Student: The target is a Hymenolepididae protein containing a cytosolic fatty-acid binding domain: MEPFIGCWKYQTHENFDKFLNCVGVPYLISKIAVRMPASLSFARTENPDEYRTELSTITKTTGGIFKVGEGFQESTMRGGFMDSKIWLEDGVMKQEQNTDKGLIRTTRKIEGDTMFVTYNVGNIDSSQTYVKTS

The starting nanobody, numbered sequentially along its chain, is: QVQLVESGGGLVQAGGSLRLSCAASGFTISKFRNAWYRQAPGKEREWVAAIYPIDGIIRYADSVKGRFTISRDNAKNTVYLQMNSLKPEDTAVYYCNVLDIRRPSRPKRYWGQGTQVTVSA

Folding the sequences together gives this model.
Amino acid sequence: MEPFIGCWKYQTHENFDKFLNCVGVPYLISKIAVRMPASLSFARTENPDEYRTELSTITKTTGGIFKVGEGFQESTMRGGFMDSKIWLEDGVMKQEQNTDKGLIRTTRKIEGDTMFVTYNVGNIDSSQTYVKTS
Amino acid sequence: QVQLVESGGGLVQAGGSLRLSCAASGFTISKFRNAWYRQAPGKEREWVAAIYPIDGIIRYADSVKGRFTISRDNAKNTVYLQMNSLKPEDTAVYYCNVLDIRRPSRPKRYWGQGTQVTVSA
């Protein structure tokens, strides 16, 4: 987890508007959202092996508290919660989120000062980059 | 054809300053992440500083923070590294790097040939 700890700012995307639409974001909102600032963070809590993740946009902050490899409740942009799990494979962070629109599969890989993120739901693939701010 | 040409290296005494330039041709440098890396003899290439296209975010390695400043002149299509308070441990070949992250699934990296910086005690 150590390389991921800190704050990350969204930079670029590929097909993320289509991904957002597929998971239930209205078309026009998805087109706007990919042009807006967003931040992702991972932090340690006071408990051993426990982390906090937050995704902040101009409208809302979502996330949850998790232990690596254990299921947890993650808040959603619509309100409410979804089942989520975050784990590591060879330094790559992986996440699965169970939604009413299907299973979202996410990977996060750090190369230098840049985090490369991939998303999959059904037959839709998307990607983003983030830069570490702190 | 994408080209990156570094210049401004040389020999300088400790405490001195140098300004490195990276002139780009074949693309618009402001649309990409621009970075400086360095490689000392017998060591791995290490990241020094970066400037990002979105929001103009700037980052520095801890070893150079407060001493080095990265900047960009869009009219000249050039990235700079102002190096102040130089130390012997800053001695290295300095490389300009461009990362095209417009398509995150297919990132492209470009390197210059490097410029030598030598800091004498």

Tutor: Every structure and binding outcome here is a computational prediction, not a measurement.

Student: Do Y52L and P104I together loosen the binder's hold on the target?

Tutor: Yes, the predicted hold is far weaker. In the starting binder, Y52 in CDR2 rests against the target's Q11, D113 and V131 and hydrogen-bonds to T114 and the D113 backbone. P104 in CDR3 nestles against the target's T12, H13 and S127 through T129. The variant has no reliable pose. Leucine lacks tyrosine's hydroxyl and isoleucine lacks proline's rigid ring, but either mutation could be responsible.

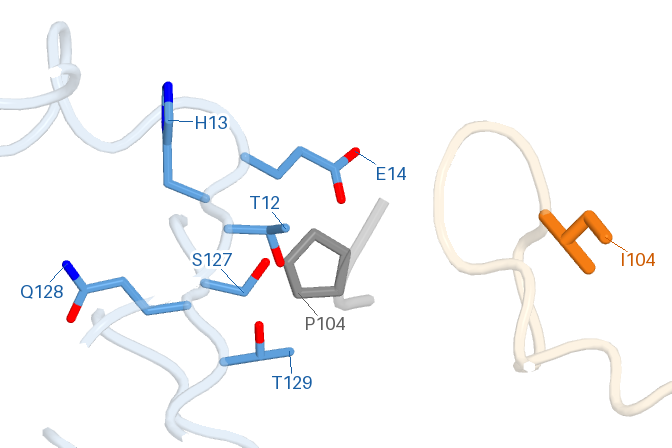
P104I, laid onto the earlier pose near the target's T12 to E14 and S127 to T129, with the old side chain gray, the new one orange and target residues blue. Here and below, any dashes link polar atoms that lie close in one sampled model; the text counts only contacts that most of the models share.

Student: Would R59M hurt the binder's grip?

Tutor: Yes, it is expected to weaken binding. R59 in CDR2 lies against the target's K132 and hydrogen-bonds to its backbone. With methionine, the binder's placement becomes uncertain. Methionine keeps much of the length but cannot donate that bond, so arginine's polar tip probably matters.

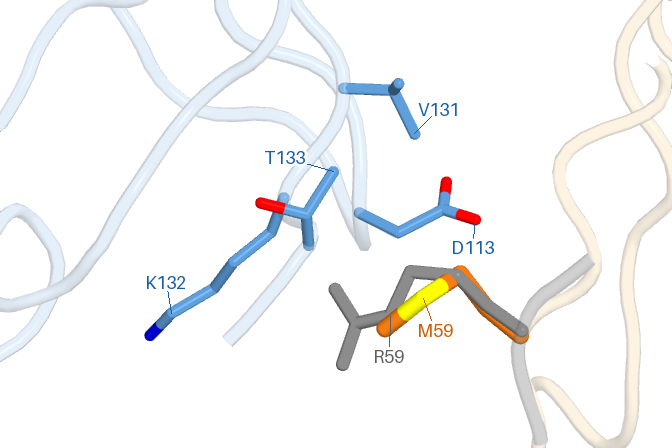
R59M beside the target's D113, V131, K132 and T133.

Student: Is I101P enhancing, neutral or detrimental for affinity?

Tutor: Strongly detrimental in the prediction. I101 in CDR3 presses against the target's T12, F116 and T129, and its backbone hydrogen-bonds to T12. No dependable pose emerges with proline, which has no backbone NH and restricts the loop's shape, so it may disrupt both bonding and packing.

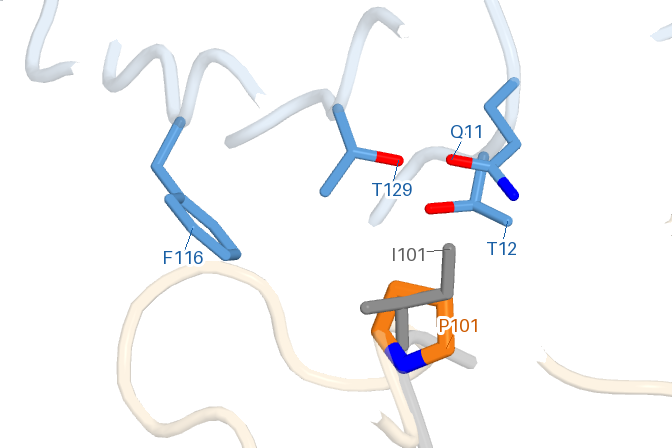
I101P near the target's Q11, T12, F116 and T129.

Student: Does R33V make a better, worse or equivalent binder?

Tutor: A better one, as modelled, and it becomes the best design so far. R33 in CDR1 only grazes the target's T114, and valine makes no consistent contact. However, the binder's Y52 gains a hydrogen bond to the T114 backbone. Removing a long, charged side chain may let nearby residues settle.

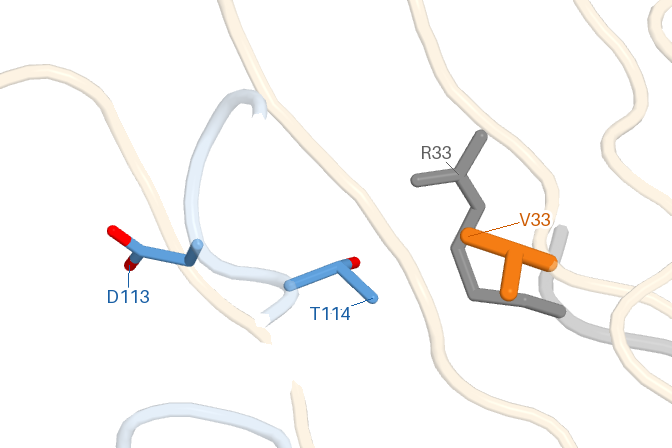
R33V near the target's D113 and T114.

Student: Does adding F32A favour binding or disfavour it?

Tutor: It favours predicted binding, so the best design so far now carries R33V and F32A. Neither phenylalanine nor alanine at this CDR1 position keeps in contact with the target, and the binder's Y52 loses its new backbone bond. The contacts don't explain the gain.

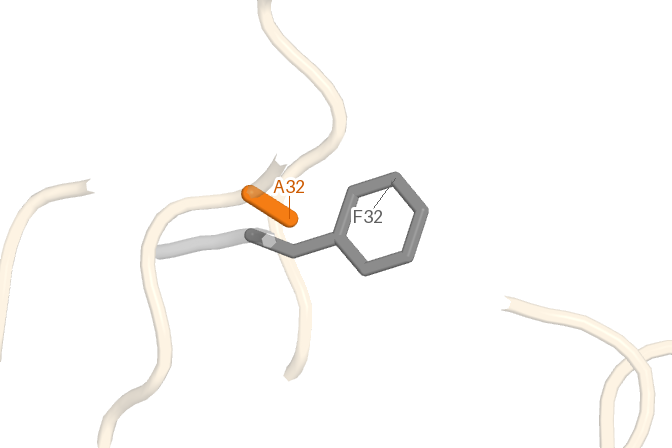
F32A, with no target residue close enough to draw.

Student: What does P107L do to affinity?

Tutor: It sharply lowers predicted affinity. P107 in CDR3 sits against the target's F116, while the leucine variant cannot be placed with confidence. Leucine is hydrophobic too, so greasiness alone seems insufficient. Proline's compact ring probably fits the aromatic surface while bracing the loop.

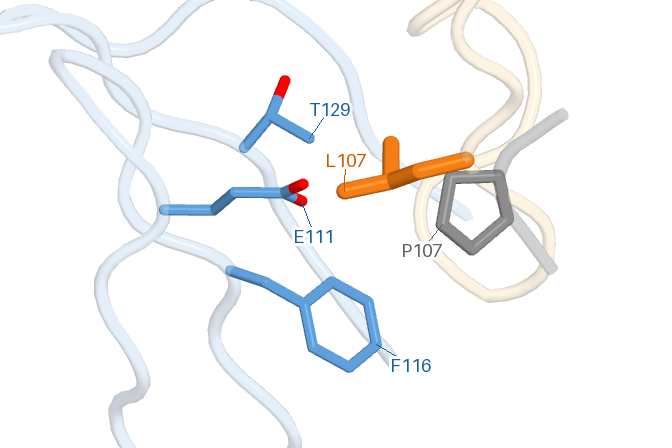
P107L near the target's E111, F116 and T129.

Student: Does Y52T reduce how well the binder holds on?

Tutor: Yes, the computed hold drops greatly. In the best design so far, Y52 contacts the target's Q11 and V131 and hydrogen-bonds to T114. Threonine leaves no trustworthy pose. It has a hydroxyl, but on a much shorter side chain. Together with the earlier leucine variant, this suggests that the site needs both a broad ring and a far-reaching polar group.

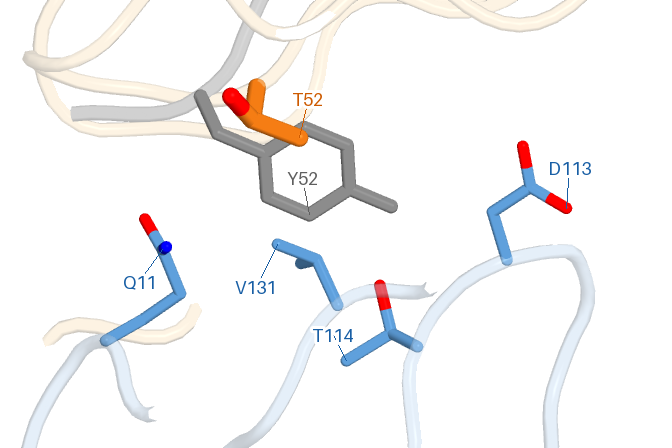
Y52T near the target's Q11, D113, T114 and V131.

Student: Would I101P hurt the grip now that R33V and F32A are present?

Tutor: Yes, modelled binding is again far weaker. This time the binder finds a shifted pose. Proline only brushes the target's H13 and E14, giving up isoleucine's packing and the backbone bond to T12. The binder's I57 also leaves the target's K9, and its R59 loses contacts with K132 and T133. The binder's Y37, W47 and Y52 gain contacts with the target's E111, G112 and T114, respectively, but these apparently cannot compensate.

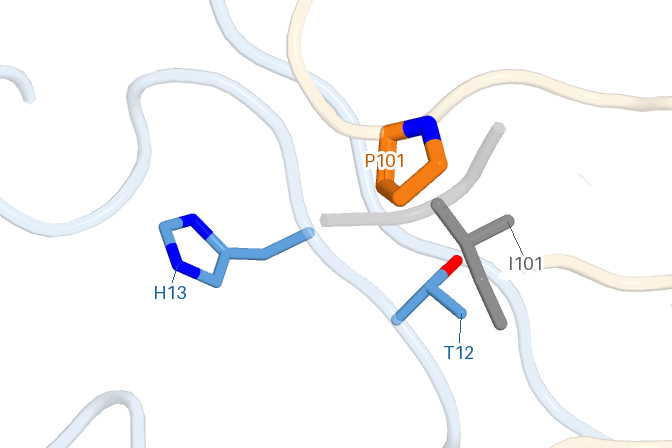
I101P near the target's T12 and H13, with the old binder laid onto the new pose.

Student: How would you classify I29L with L99I: enhancing, neutral or detrimental?

Tutor: Detrimental, by prediction. Position 29 in CDR1 has no lasting target contact either way. L99 in CDR3 skims the target's F116, and isoleucine skims both F116 and E111. The binder's Y52 gains packing against the target's T114, while its I57 loses K9. These small changes don't reveal which mutation is costly.

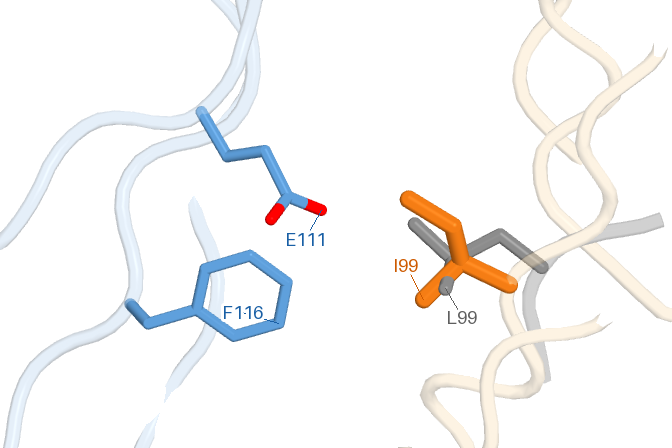
L99I near the target's E111 and F116.

Student: Is the design with G56D and I58T better, worse or equivalent?

Tutor: It is predicted to bind better, and both mutations join the best design so far. Neither CDR2 position holds a contact with the target, before or after. Their neighbours do change: I57 gains packing against the target's T133, and R59 gains V131 while losing a bond to the T133 backbone. The pair may adjust how the loop sits, though neither mutation can be credited alone.

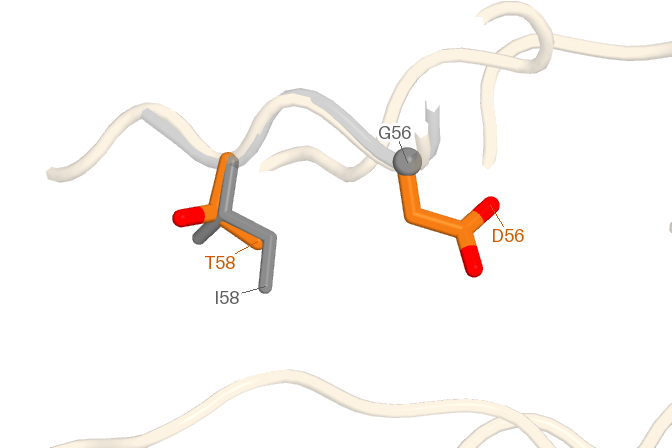
G56D and I58T, with no target residue close enough to draw.

Student: Is D55G favourable or unfavourable?

Tutor: Neither, it seems: predicted binding is about the same, and D55 stays. This CDR2 aspartate forms a salt bridge with the target's K9, which glycine gives up without replacement. The bridge may contribute little because water competes for both charges.

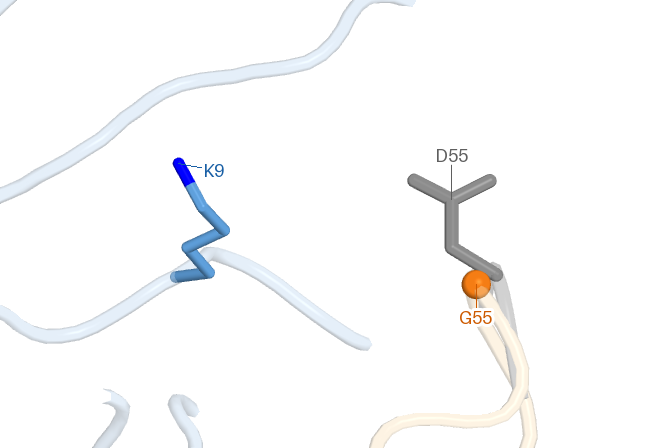
D55G beside the target's K9.

Student: How does L99D affect affinity?

Tutor: Computed affinity falls steeply. The binder's L99 has only a glancing contact with the target's F116, yet aspartate leaves no credible pose. A charge may be poorly tolerated beside that aromatic ring, or leucine may support CDR3 from within.

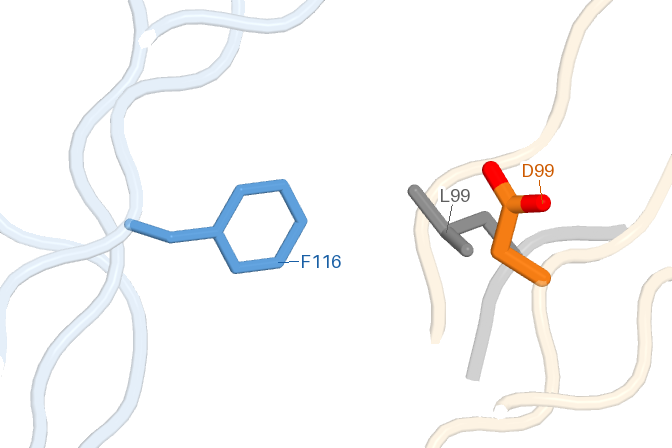
L99D near the target's F116, with the variant laid onto the earlier pose.

Student: Does R103S weaken the hold?

Tutor: Yes, the expected hold is much weaker. R103 in CDR3 lies along the target's E14 and forms a salt bridge with it, whereas short, uncharged serine hardly reaches it. The binder's I57 and R59 also lose their packing against the target's T133 and V131. Unlike the bridge to K9, this pairing appears to help seat the whole binder.

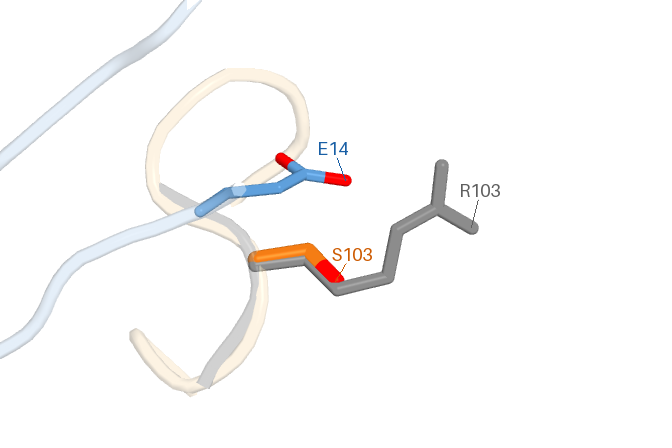
R103S beside the target's E14.

Student: Would R59H harm the grip?

Tutor: Yes, severely, according to the prediction. The binder's R59 now touches the target's D113, V131 and K132, forms a salt bridge with D113 and hydrogen-bonds to the K132 backbone. With histidine, the pose is uncertain. Histidine is shorter and mostly uncharged, so, like methionine, it probably cannot combine reach with a positive, hydrogen-donating tip.

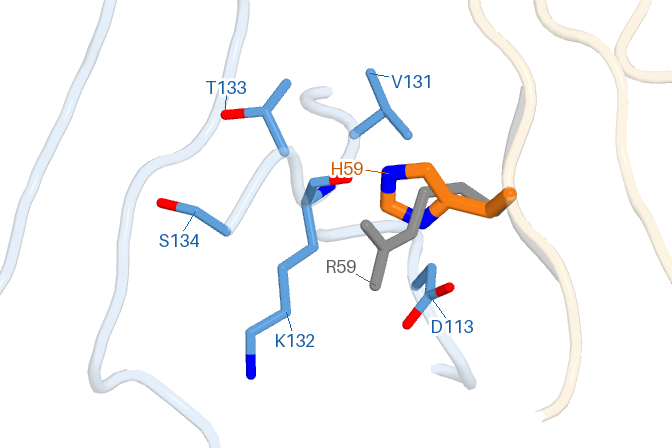
R59H, laid onto the earlier pose near the target's D113 and V131 to S134.

Student: Is L99I alone enhancing, neutral or detrimental?

Tutor: Detrimental to modelled affinity. Both side chains only brush the target's F116, and the binder's R109 even gains a salt bridge with the target's E111, so the contacts don't explain the loss. Since isoleucine and aspartate both do worse, leucine's particular shape may support the loop. This mutation could also account for the earlier loss alongside I29L.

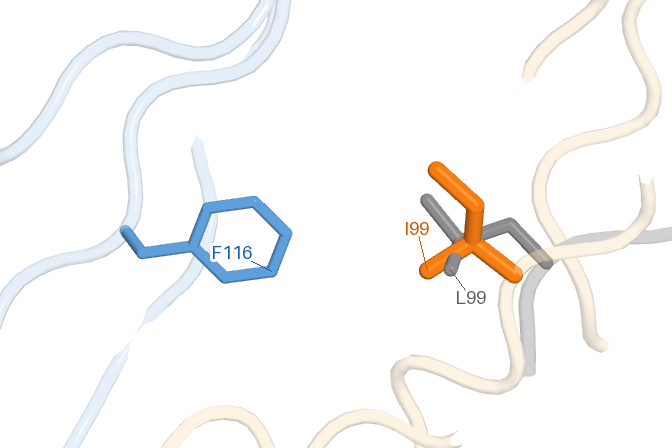
L99I near the target's F116.

Student: Which design is best overall?

Tutor: The one carrying R33V, F32A, G56D and I58T. It is predicted to bind far better than the start, with moderate confidence in its interface. Its sequence is: QVQLVESGGGLVQAGGSLRLSCAASGFTISKAVNAWYRQAPGKEREWVAAIYPIDDITRYADSVKGRFTISRDNAKNTVYLQMNSLKPEDTAVYYCNVLDIRRPSRPKRYWGQGTQVTVSA

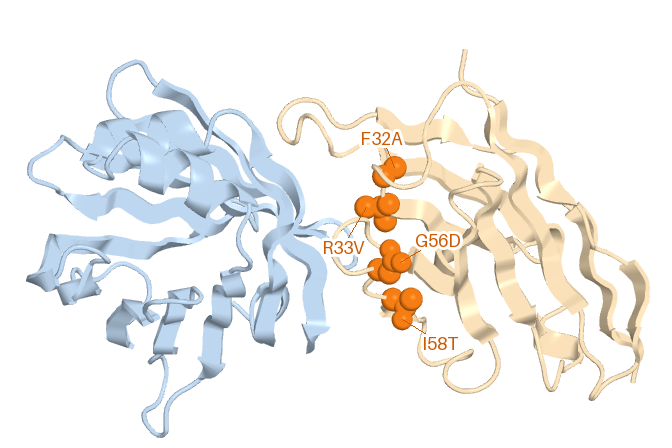
The final complex, with the target pale blue, the binder pale orange and side chains that differ from the start as orange spheres.

Student: What does this target want from a binder?

Tutor: The predictions favour CDR2 and CDR3 lying across the target's strands. In CDR2, they favour tyrosine at 52 for packing and hydrogen bonding at the target's T114, and arginine at 59 to reach its D113 and K132 backbone. The binder's I54 and I57 add packing, though neither is varied here, while D55 seems dispensable.

In CDR3, they favour hydrophobic I101 with its backbone bonded to the target's T12, positive R103 against its E14, and compact P107 against its F116. The binder's P104 and S105 also make contacts, but neither is tested alone.

The predictions argue against shortening those arginines or the tyrosine, putting proline at 101 or leucine at 107, and replacing L99 with isoleucine or aspartate. The modelled gains come from positions with little or no target contact: smaller side chains at 32 and 33, and the polar pair at 56 and 58.